Mutations in a Nanobody Against Succinate Dehydrogenase

The surface that the nanobody covers is largely helical, with a short loop at its edge. It is a narrow target offering mixed chemistry: small polar groups, an acidic side chain and a few greasy spots. The protein is succinate dehydrogenase from Paracoccaceae, and the chain shown may be only one part of it. Succinate dehydrogenase is best known as the enzyme that oxidizes succinate to fumarate in the citric acid cycle.

Target sequence: MRALVSIVALTGLCACQMSAPLQQSAEEAARGQAKTVVNTVVESKMPGLNAAPVTDCIIDNASMNEVFTIAKAAVTGIDDSTVSTVMDIAKRPDTVTCIAKNKLGLN
Starting nanobody sequence: QVQLVESGGGLVQAGGSLRLSCAASGFTFSEANLHWYRQAPGKEREWVAAIIALLGTTHYADSVKGRFTISRDNAKNTVYLQMNSLKPEDTAVYYCNVKIITGIGDIYEYWGQGTQVTVSS

Co-folded model of the target and the binder:
Amino acid sequence: MRALVSIVALTGLCACQMSAPLQQSAEEAARGQAKTVVNTVVESKMPGLNAAPVTDCIIDNASMNEVFTIAKAAVTGIDDSTVSTVMDIAKRPDTVTCIAKNKLGLN
Amino acid sequence: QVQLVESGGGLVQAGGSLRLSCAASGFTFSEANLHWYRQAPGKEREWVAAIIALLGTTHYADSVKGRFTISRDNAKNTVYLQMNSLKPEDTAVYYCNVKIITGIGDIYEYWGQGTQVTVSS
């Protein structure tokens, strides 16, 4: 009888309780993969600039859905829609402001 | 240890051609982004061309587009810059540059020592 109660308590530790850590781990992995893709696009479209702060600004101003979409391109391949998505984020006022602040050393 | 060794620079008449080479070692060449930069006397270093591994694409500064071609040979771990229709304005030290983007998105950058290109009028 105590073994059956212990089994029920252990099932309480399974998939449902681990979904929040798994989501945060997936978001971190997606950001790393998205960073790889964005750095590639920036290297191609803005090759005279330091890509790292530009990439950080783009990722910081992307929605999580956009981050996951971009991250998929690290596996499936970067196509024109991937480049278009990255460049659209780069043109957002908040992204442009972020890039300008890093260029001026305000961060 | 990352190494980049440029060669093929020299003196050439305007309208002539020259091919630069950059032999690379110490990294996974097929995954790297390879660039050429140049620095003319009294000017800042400027970007010239890139070959982007993940995209499989080439890119050029407007000043060299249509005249210069970047290419690579993975078997020889070598990147090339074919320079045609050379102008006196192309006179500079040309530098090979590699940017390595890791699987977690970090960028590492390395430079060669450069090779002199002189275009006489």
């Amino acid at each position: 009888m105590r073994a059956l109660v212990s089994i029920v308590a252990l099932t309480g530790l399974c998939a449902c309780q681990m979904s929040a850590p798994l989501q945060q781990s997936a978001e971190e992995a997606a950001r790393g993969q998205a960073k790889t893709v964005v750095n590639t696009v920036v290297e191609s479209k803005m090759p005279g600039l330091n890509a790292a702060p530009v990439t950080d600004c783009i990722i910081d101003n992307a929605s999580m859905n956009e981050v996951f979409t971009i991250a998929k391109a690290a596996v499936t391949g970067i196509d024109d829609s991937t480049v278009s998505t990255v460049m659209d984020i780069a043109k957002r006022p908040d992204t442009v402001t972020c890039i300008a602040k890093n260029k001026l050393g305000l961060n | 240890q990352v190494q980049l060794v440029e060669s093929g620079g020299g003196l050439v008449q305007a309208g002539g051609s020259l091919r630069l080479s950059c032999a690379a070692s110490g990294f996974t060449f097929s995954e790297a982004n390879l660039h050429w930069y140049r620095q003319a006397p009294g000017k800042e270093r400027e970007w010239v061309a890139a070959i982007i591994a993940l995209l499989g694409t080439t890119h050029y500064a407007d000043s060299v587009k249509g005249r210069f071609t970047i290419s690579r040979d993975n078997a020889k771990n070598t990147v090339y810059l074919q320079m045609n229709s050379l102008k006196p304005e192309d006179t500079a030290v040309y530098y090979c540059n590699v940017k390595i983007i890791t699987g977690i998105g970090d960028i590492y950058e390395y430079w060669g020592q450069g090779t002199q290109v002189t275009v006489s009028s």

Residues are numbered sequentially along each chain, so antibody numbering schemes do not apply. On the target, Thr36, Asn39, Thr40, Glu43 and Ser44 lie along one helical stretch, Pro47 and Gly48 sit in the loop after it, and Ile78 is in a separate loop. The nanobody approaches with its three variable loops, CDR1 to CDR3, and part of its framework. Every verdict on binding below comes from a computed prediction of the interface, and the structures are computed too; nothing was measured.

Step 1. Asn33 to Pro in CDR1, with Lys99 to Leu and Gly103 to Asp in CDR3, was predicted to impair binding, and the starting design was kept. Asn33 had made slight contact with the target's Glu43, Lys99 had lain against that same residue, and the backbone of Gly103 had hydrogen-bonded to Thr36. The model gave no reliable placement for the replacements. Losing the positive charge of Lys99 near acidic Glu43 may have contributed, but the three mutations cannot be separated here.

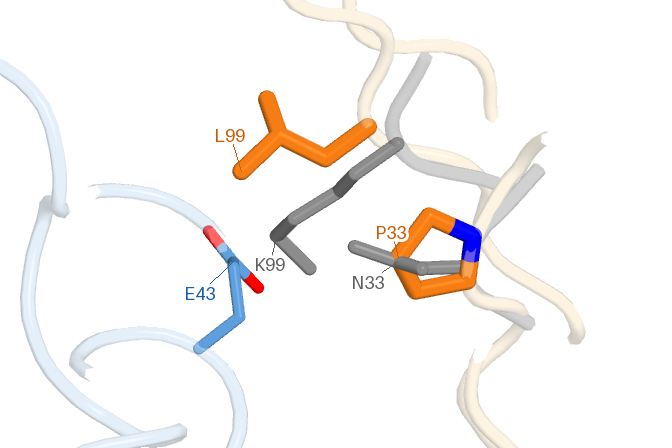
Lys99 to Leu and Asn33 to Pro, with the old side chains gray, the new ones orange and the target's Glu43 blue, laid onto the earlier pose. These views use one predicted model apiece and draw its polar contacts as dashes; the description keeps to bonds found in a majority of the models.

Step 2. With Leu34 to Lys in CDR1, predicted affinity increased, and this became the best design so far. Neither the old side chain nor the new one held a steady contact with the target. The visible change was elsewhere: the binder's Tyr37, in the framework, now lay against Gly48. The contacts do not show how Lys34 brought this about.

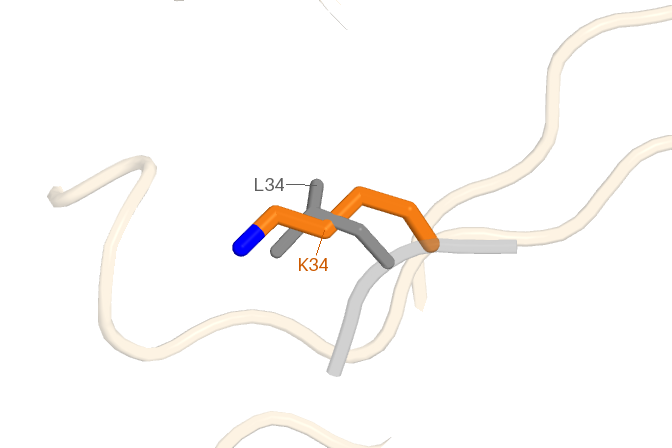
Leu34 to Lys, with no target residue close enough to be drawn.

Step 3. Asn33 to Arg, Gly103 to Ser and Ile107 to Val together were predicted to impair binding severely, so the Lys34 design stayed in place. In that design Asn33 hydrogen-bonded to Glu43, the backbone of Gly103 bonded to Thr36, and Ile107, in CDR3, rested on Ala52. None of the new contacts could be read with confidence. Arg33 is much larger than Asn and may not have fitted, even with an acidic neighbor.

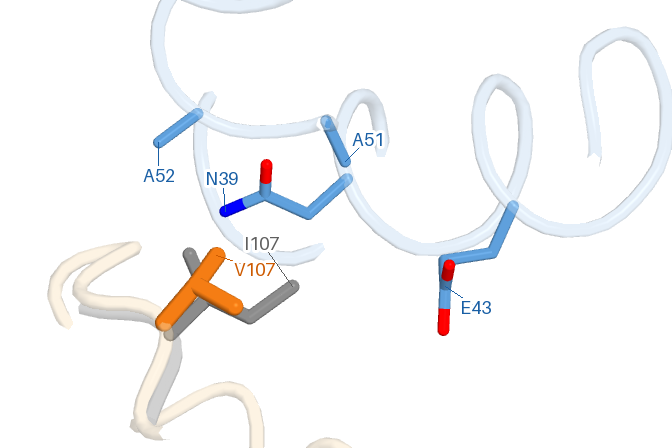
Ile107 to Val near the target's Asn39, Glu43, Ala51 and Ala52, laid onto the earlier pose.

Step 4. For the pair Asn33 to Phe and Ile52 to Ser, predicted affinity decreased greatly, and the best design so far was unchanged. Asn33 had supplied the hydrogen bond to Glu43, while Ile52 in CDR2 had packed against Glu43 and Ser44. The variant's pose was too uncertain to show what replaced them. Phe cannot hydrogen-bond through its side chain, which probably cost the contact with Glu43; the share due to Ser52 is unknown.

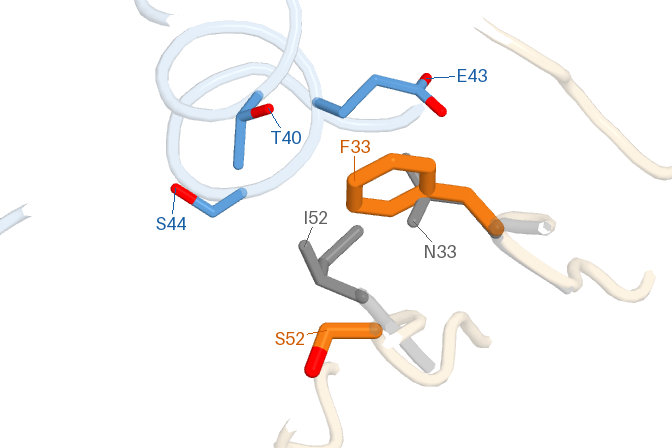
Asn33 to Phe and Ile52 to Ser beside the target's Thr40, Glu43 and Ser44, laid onto the earlier pose.

Step 5. Ile52 to Val, Ile101 to Arg and Ile107 to Val were introduced together; the combination was predicted to impair binding by a wide margin and was not carried forward. Ile52 had covered Glu43 and Ser44, Ile101 in CDR3 had packed on Thr36 and Asn39, and Ile107 had met Ala52. The new arrangement was not modelled reliably. Arg101 put a long, charged chain where a compact, greasy one had been, a likely though unproven source of trouble.

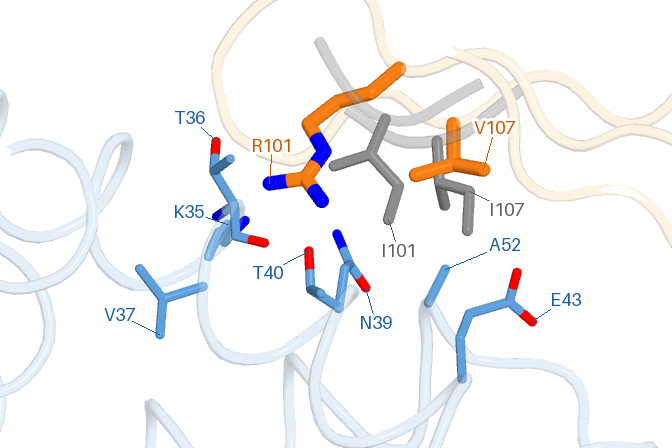
Ile101 to Arg and Ile107 to Val, with target residues including Lys35, Thr36, Asn39, Glu43 and Ala52, laid onto the earlier pose.

Step 6. His59 to Tyr, a single mutation in CDR2, was predicted to impair binding strongly, leaving the Lys34 design as the best so far. His59 had rested against the target's Ser44. No dependable contact could be assigned to Tyr59. Both side chains are aromatic, but Tyr is larger, and the extra bulk may have been poorly tolerated.

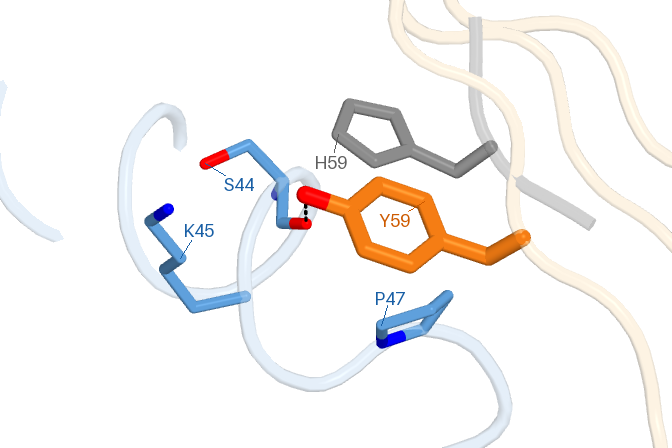
His59 to Tyr beside the target's Ser44, Lys45 and Pro47.

Step 7. Leu54 to Lys in CDR2 and Gly103 to Arg in CDR3 were predicted, as a pair, to improve binding, and both were carried forward. Leu54 had packed on Thr40; Lys54 touched Thr40 and Ala74 only lightly. Gly103 gave up its backbone hydrogen bond to Thr36, and Arg103 made slight contacts with Gly32, Gln33 and Thr36. His59 now also reached Pro47, but Tyr37 lost Gly48, and the backbones of Thr102 and Gly105 lost their bonds to Thr36. On balance these contacts do not explain the gain, nor do they say which mutation mattered.

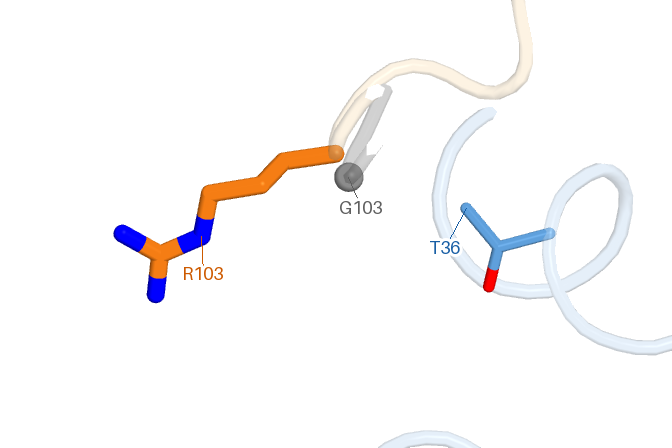
Gly103 to Arg beside the target's Thr36.

Step 8. Asn33 to Thr, made alone, sharply lowered predicted affinity, and the design from step 7 was retained. Asn33 had been hydrogen-bonded to Glu43, and nothing certain could be said of Thr33's contacts. Thr can also form hydrogen bonds, but it is shorter and lacks the amide group of Asn, so it may not have replaced that bond.

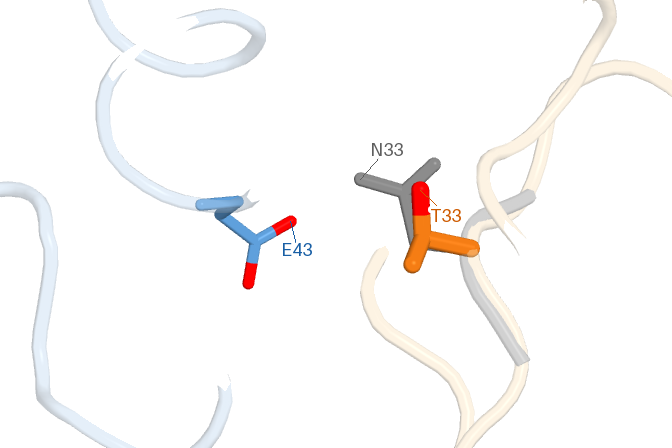
Asn33 to Thr beside the target's Glu43, laid onto the earlier pose.

Step 9. Ile104 to Thr and Ile107 to Ser, both in CDR3, were predicted to impair binding, though less severely than the previous mutation, and were dropped. Ile104 had grazed Gly32, Lys35 and Thr36; Thr104 kept only a glancing contact with Gly32. Ile107 had packed on Asn39 and Ala51, whereas Ser107 merely brushed Ala52. The backbone of Gly105 also lost its hydrogen bond to Asn39. The smaller, more polar side chains probably left less greasy surface to pack, but the pair was not split.

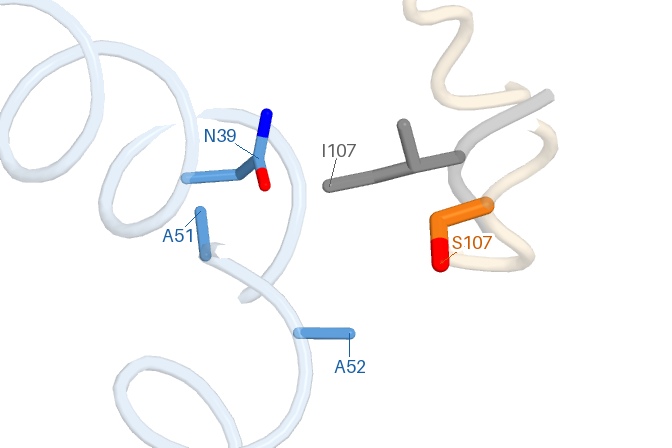
Ile107 to Ser beside the target's Asn39, Ala51 and Ala52.

Step 10. Lys99 to Leu, this time on its own, was predicted to impair binding greatly, and the best design so far stood. Lys99 had packed against Glu43, and the model could not place Leu99's contacts with confidence. Leu is of similar length but uncharged, so the likely loss was a favorable attraction between positive Lys and negative Glu43.

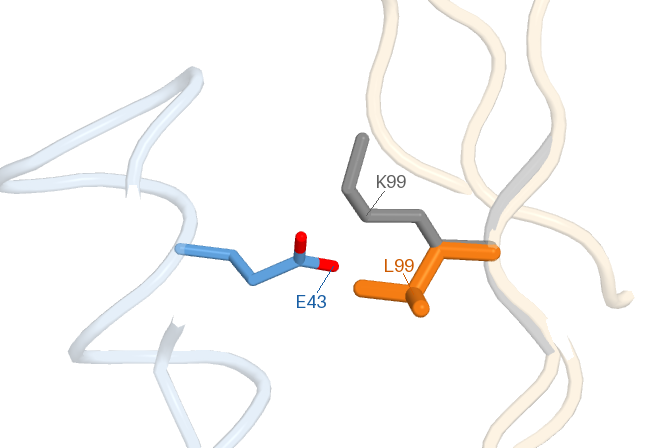
Lys99 to Leu beside the target's Glu43, laid onto the earlier pose.

Step 11. Lys99 to Arg, Ile101 to Thr and Ile107 to His, all in CDR3, together raised predicted affinity and gave a new best design so far. Arg99 kept the positive charge but lay on Asn50 instead of Glu43. Thr101 still packed on Thr36 and Asn39, and added Lys35 and a hydrogen bond to Asn39. His107 exchanged Asn39 and Ala51 for Ala52 and Thr55, with a hydrogen bond to Asp56. Arg103 gained a backbone-to-backbone bond with Gln33, while Gly105 lost its bond to Asn39. The new polar contacts may account for the gain, though no single mutation can claim it.

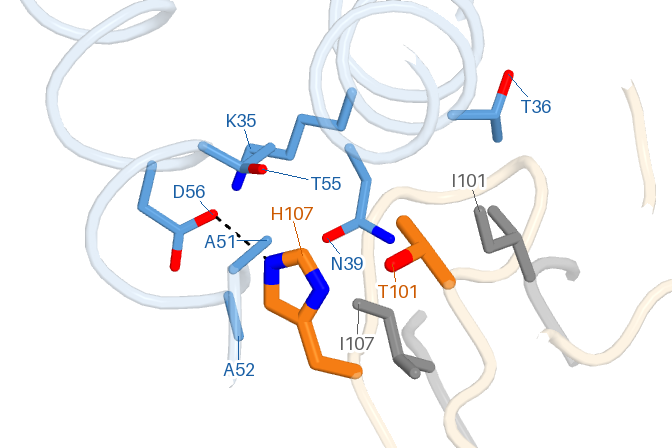
Ile101 to Thr and Ile107 to His, with the target's Lys35, Thr36, Asn39, Ala51, Ala52, Thr55 and Asp56.

Step 12. His35 to Lys in CDR1, with Lys54 to Asn and His59 to Thr in CDR2, was predicted to impair binding heavily, and the step 11 design was kept. His35 had hydrogen-bonded to Glu43, Lys54 had packed on Thr40, and His59 had covered Ser44 and Pro47. What the replacements touched remained unclear. Asn54 and Thr59 are both shorter than what they replaced and may have covered less of the target.

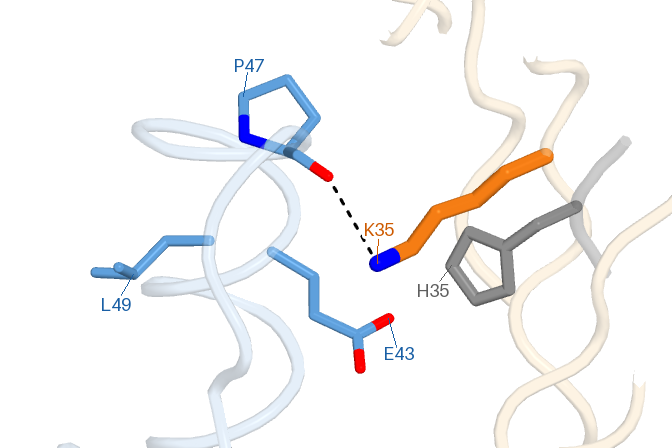
His35 to Lys near the target's Glu43, Pro47 and Leu49.

Step 13. Changing one residue, Thr101 to His, was enough to cut predicted affinity severely, and Thr101 was retained. It had packed on Lys35, Thr36 and Asn39 and hydrogen-bonded to Asn39. His101 had no trustworthy contacts in the model. Its ring is bulkier than Thr and may not have suited the same space, even though it too is polar.

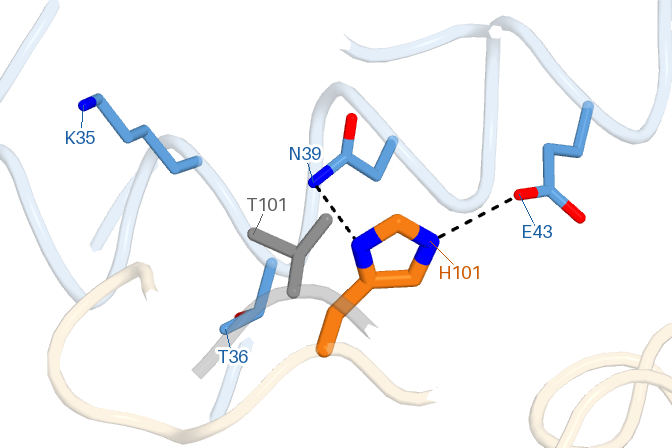
Thr101 to His near the target's Lys35, Thr36, Asn39 and Glu43.

Step 14. Leu55 to Ile in CDR2, with Arg99 to Tyr and Glu109 to Asp in CDR3, was predicted to impair binding by a large amount and went no further. Leu55 had packed on Thr40 and Ile78, Arg99 on Asn50, and Glu109 had only skimmed Asn50. The variant's own contacts were not resolved. Tyr99 removed a positive charge, as Leu99 had, which may again have been costly; the other two changes were never tested apart from it.

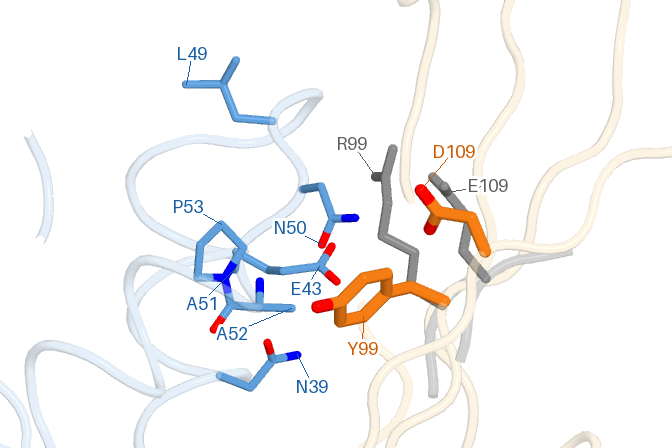
Arg99 to Tyr and Glu109 to Asp, with target residues including Glu43, Leu49, Asn50 and Ala52, laid onto the earlier pose.

Step 15. Asn33 to Arg and Ile52 to Asn, tried as a pair, were predicted to impair binding severely, so the best design so far did not change. Asn33 had both packed on Glu43 and hydrogen-bonded to it, and Ile52 had packed on the same residue. The replacement contacts could not be trusted. Asn52 is more polar than Ile and probably a poorer packing partner, while Arg33 brought added bulk.

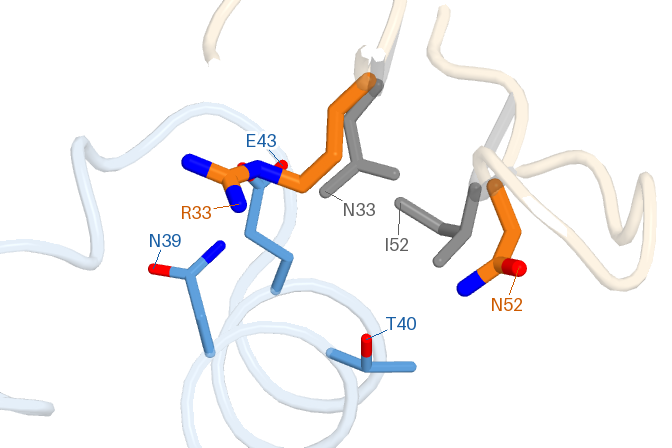
Asn33 to Arg and Ile52 to Asn beside the target's Asn39, Thr40 and Glu43, laid onto the earlier pose.

Step 16. Lys54 to Gln, Gly105 to Trp and His107 to Lys were combined, and predicted affinity decreased greatly; none was kept. Lys54 had packed on Thr40, Gly105 had lightly touched Gly32 and Lys35, and His107 had met Ala52 and Thr55 while hydrogen-bonding to Asp56. No firm contacts emerged for the new residues. Trp is very large beside Gly and may have crowded the interface, though the other changes could share the cost.

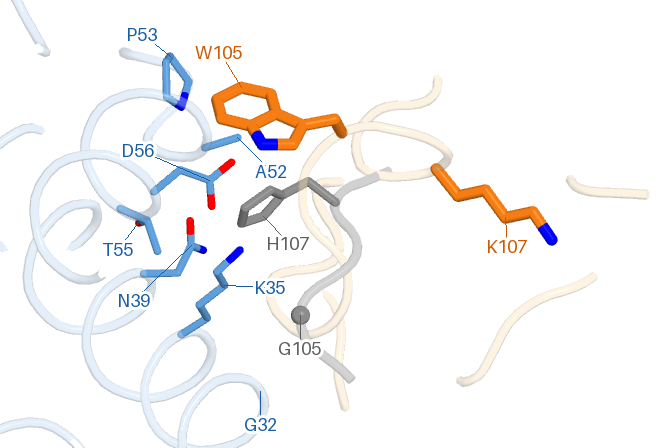
His107 to Lys and Gly105 to Trp, with target residues including Gly32, Lys35, Ala52, Thr55 and Asp56, laid onto the earlier pose.

Step 17. His35 to Thr, Leu55 to Ala and His107 to Tyr were predicted, in combination, to impair binding strongly, and the step 11 design remained the best so far. His35 had bonded to Glu43, Leu55 had packed on Thr40 and Ile78, and His107 had joined Ala52, Thr55 and Asp56. The new contacts were indeterminate. Ala55 offers much less greasy surface than Leu, a plausible part of the loss.

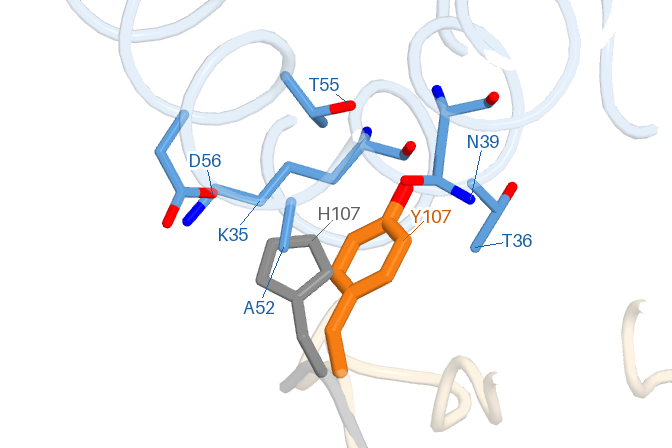
His107 to Tyr near the target's Lys35, Thr36, Asn39, Ala52, Thr55 and Asp56, laid onto the earlier pose.

Step 18. His59 to Tyr, Thr101 to Met and Ile104 to Leu together were predicted to impair binding severely and were not carried forward. His59 had packed on Ser44 and Pro47, Thr101 had packed on Lys35, Thr36 and Asn39 with a bond to Asn39, and Ile104 had just touched Gly32. The model left the new contacts unsettled. Met101 cannot donate a hydrogen bond as Thr can and is longer, so it probably served Asn39 less well.

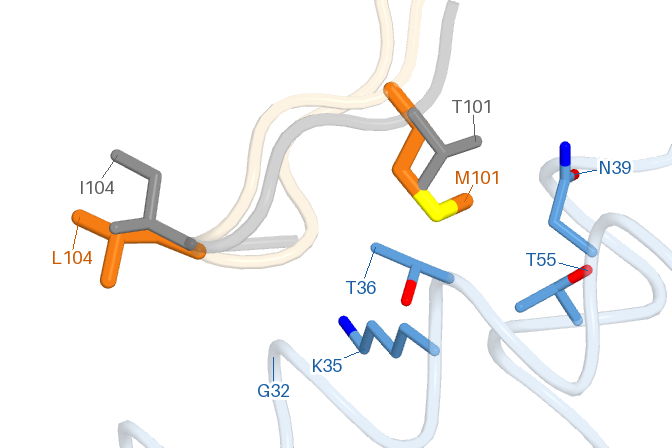
Thr101 to Met and Ile104 to Leu near the target's Gly32, Lys35, Thr36, Asn39 and Thr55.

The overall best design was the one from step 11, predicted to bind far better than the start. It carries Lys34, Lys54, Arg99, Thr101, Arg103 and His107.

Final nanobody sequence: QVQLVESGGGLVQAGGSLRLSCAASGFTFSEANKHWYRQAPGKEREWVAAIIAKLGTTHYADSVKGRFTISRDNAKNTVYLQMNSLKPEDTAVYYCNVRITTRIGDHYEYWGQGTQVTVSS

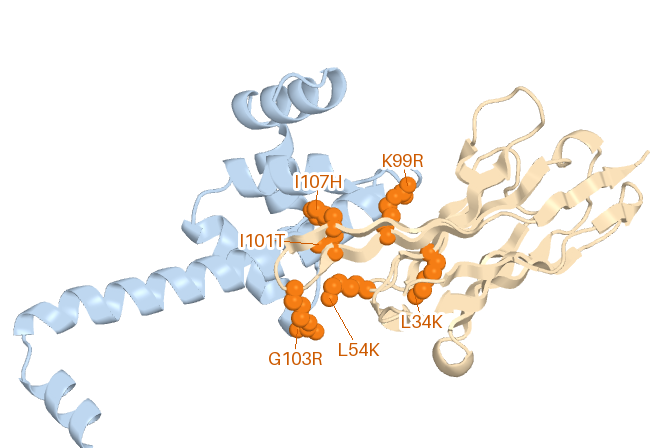
The whole final complex, with the target pale blue, the binder pale orange and the side chains that differ from the start as orange spheres.

What this target wants from a binder, as far as the predictions show, is a polar and positively charged grip around Glu43, with compact packing on either side. Asn33 and His35 both hydrogen-bond to Glu43. The predictions favor keeping Asn33: Thr failed there alone, and Pro, Arg and Phe failed in combinations. His35 also looks worth keeping, but Lys and Thr were tried there only alongside other changes.

Position 99 favors a positive side chain. Lys and Arg both appeared in successful designs, Leu failed alone, and Tyr failed in a group. At 101, compact Thr suits Thr36 and Asn39; Ile served earlier, whereas His failed alone and Arg and Met failed in company. His107 reaches Ala52, Thr55 and Asp56, and the predictions favor it there, although its part in the gain was never isolated.

In CDR2, Ile52 and Leu55 provide greasy packing, and every replacement tried was in a losing combination. His59 covers Ser44 and Pro47, and Tyr should be avoided there. Lys54 and Arg103 arrived together in a better design, so their separate worth is open. Lys34 helped on its own without touching the target, a reminder that a useful mutation need not sit at the contact surface.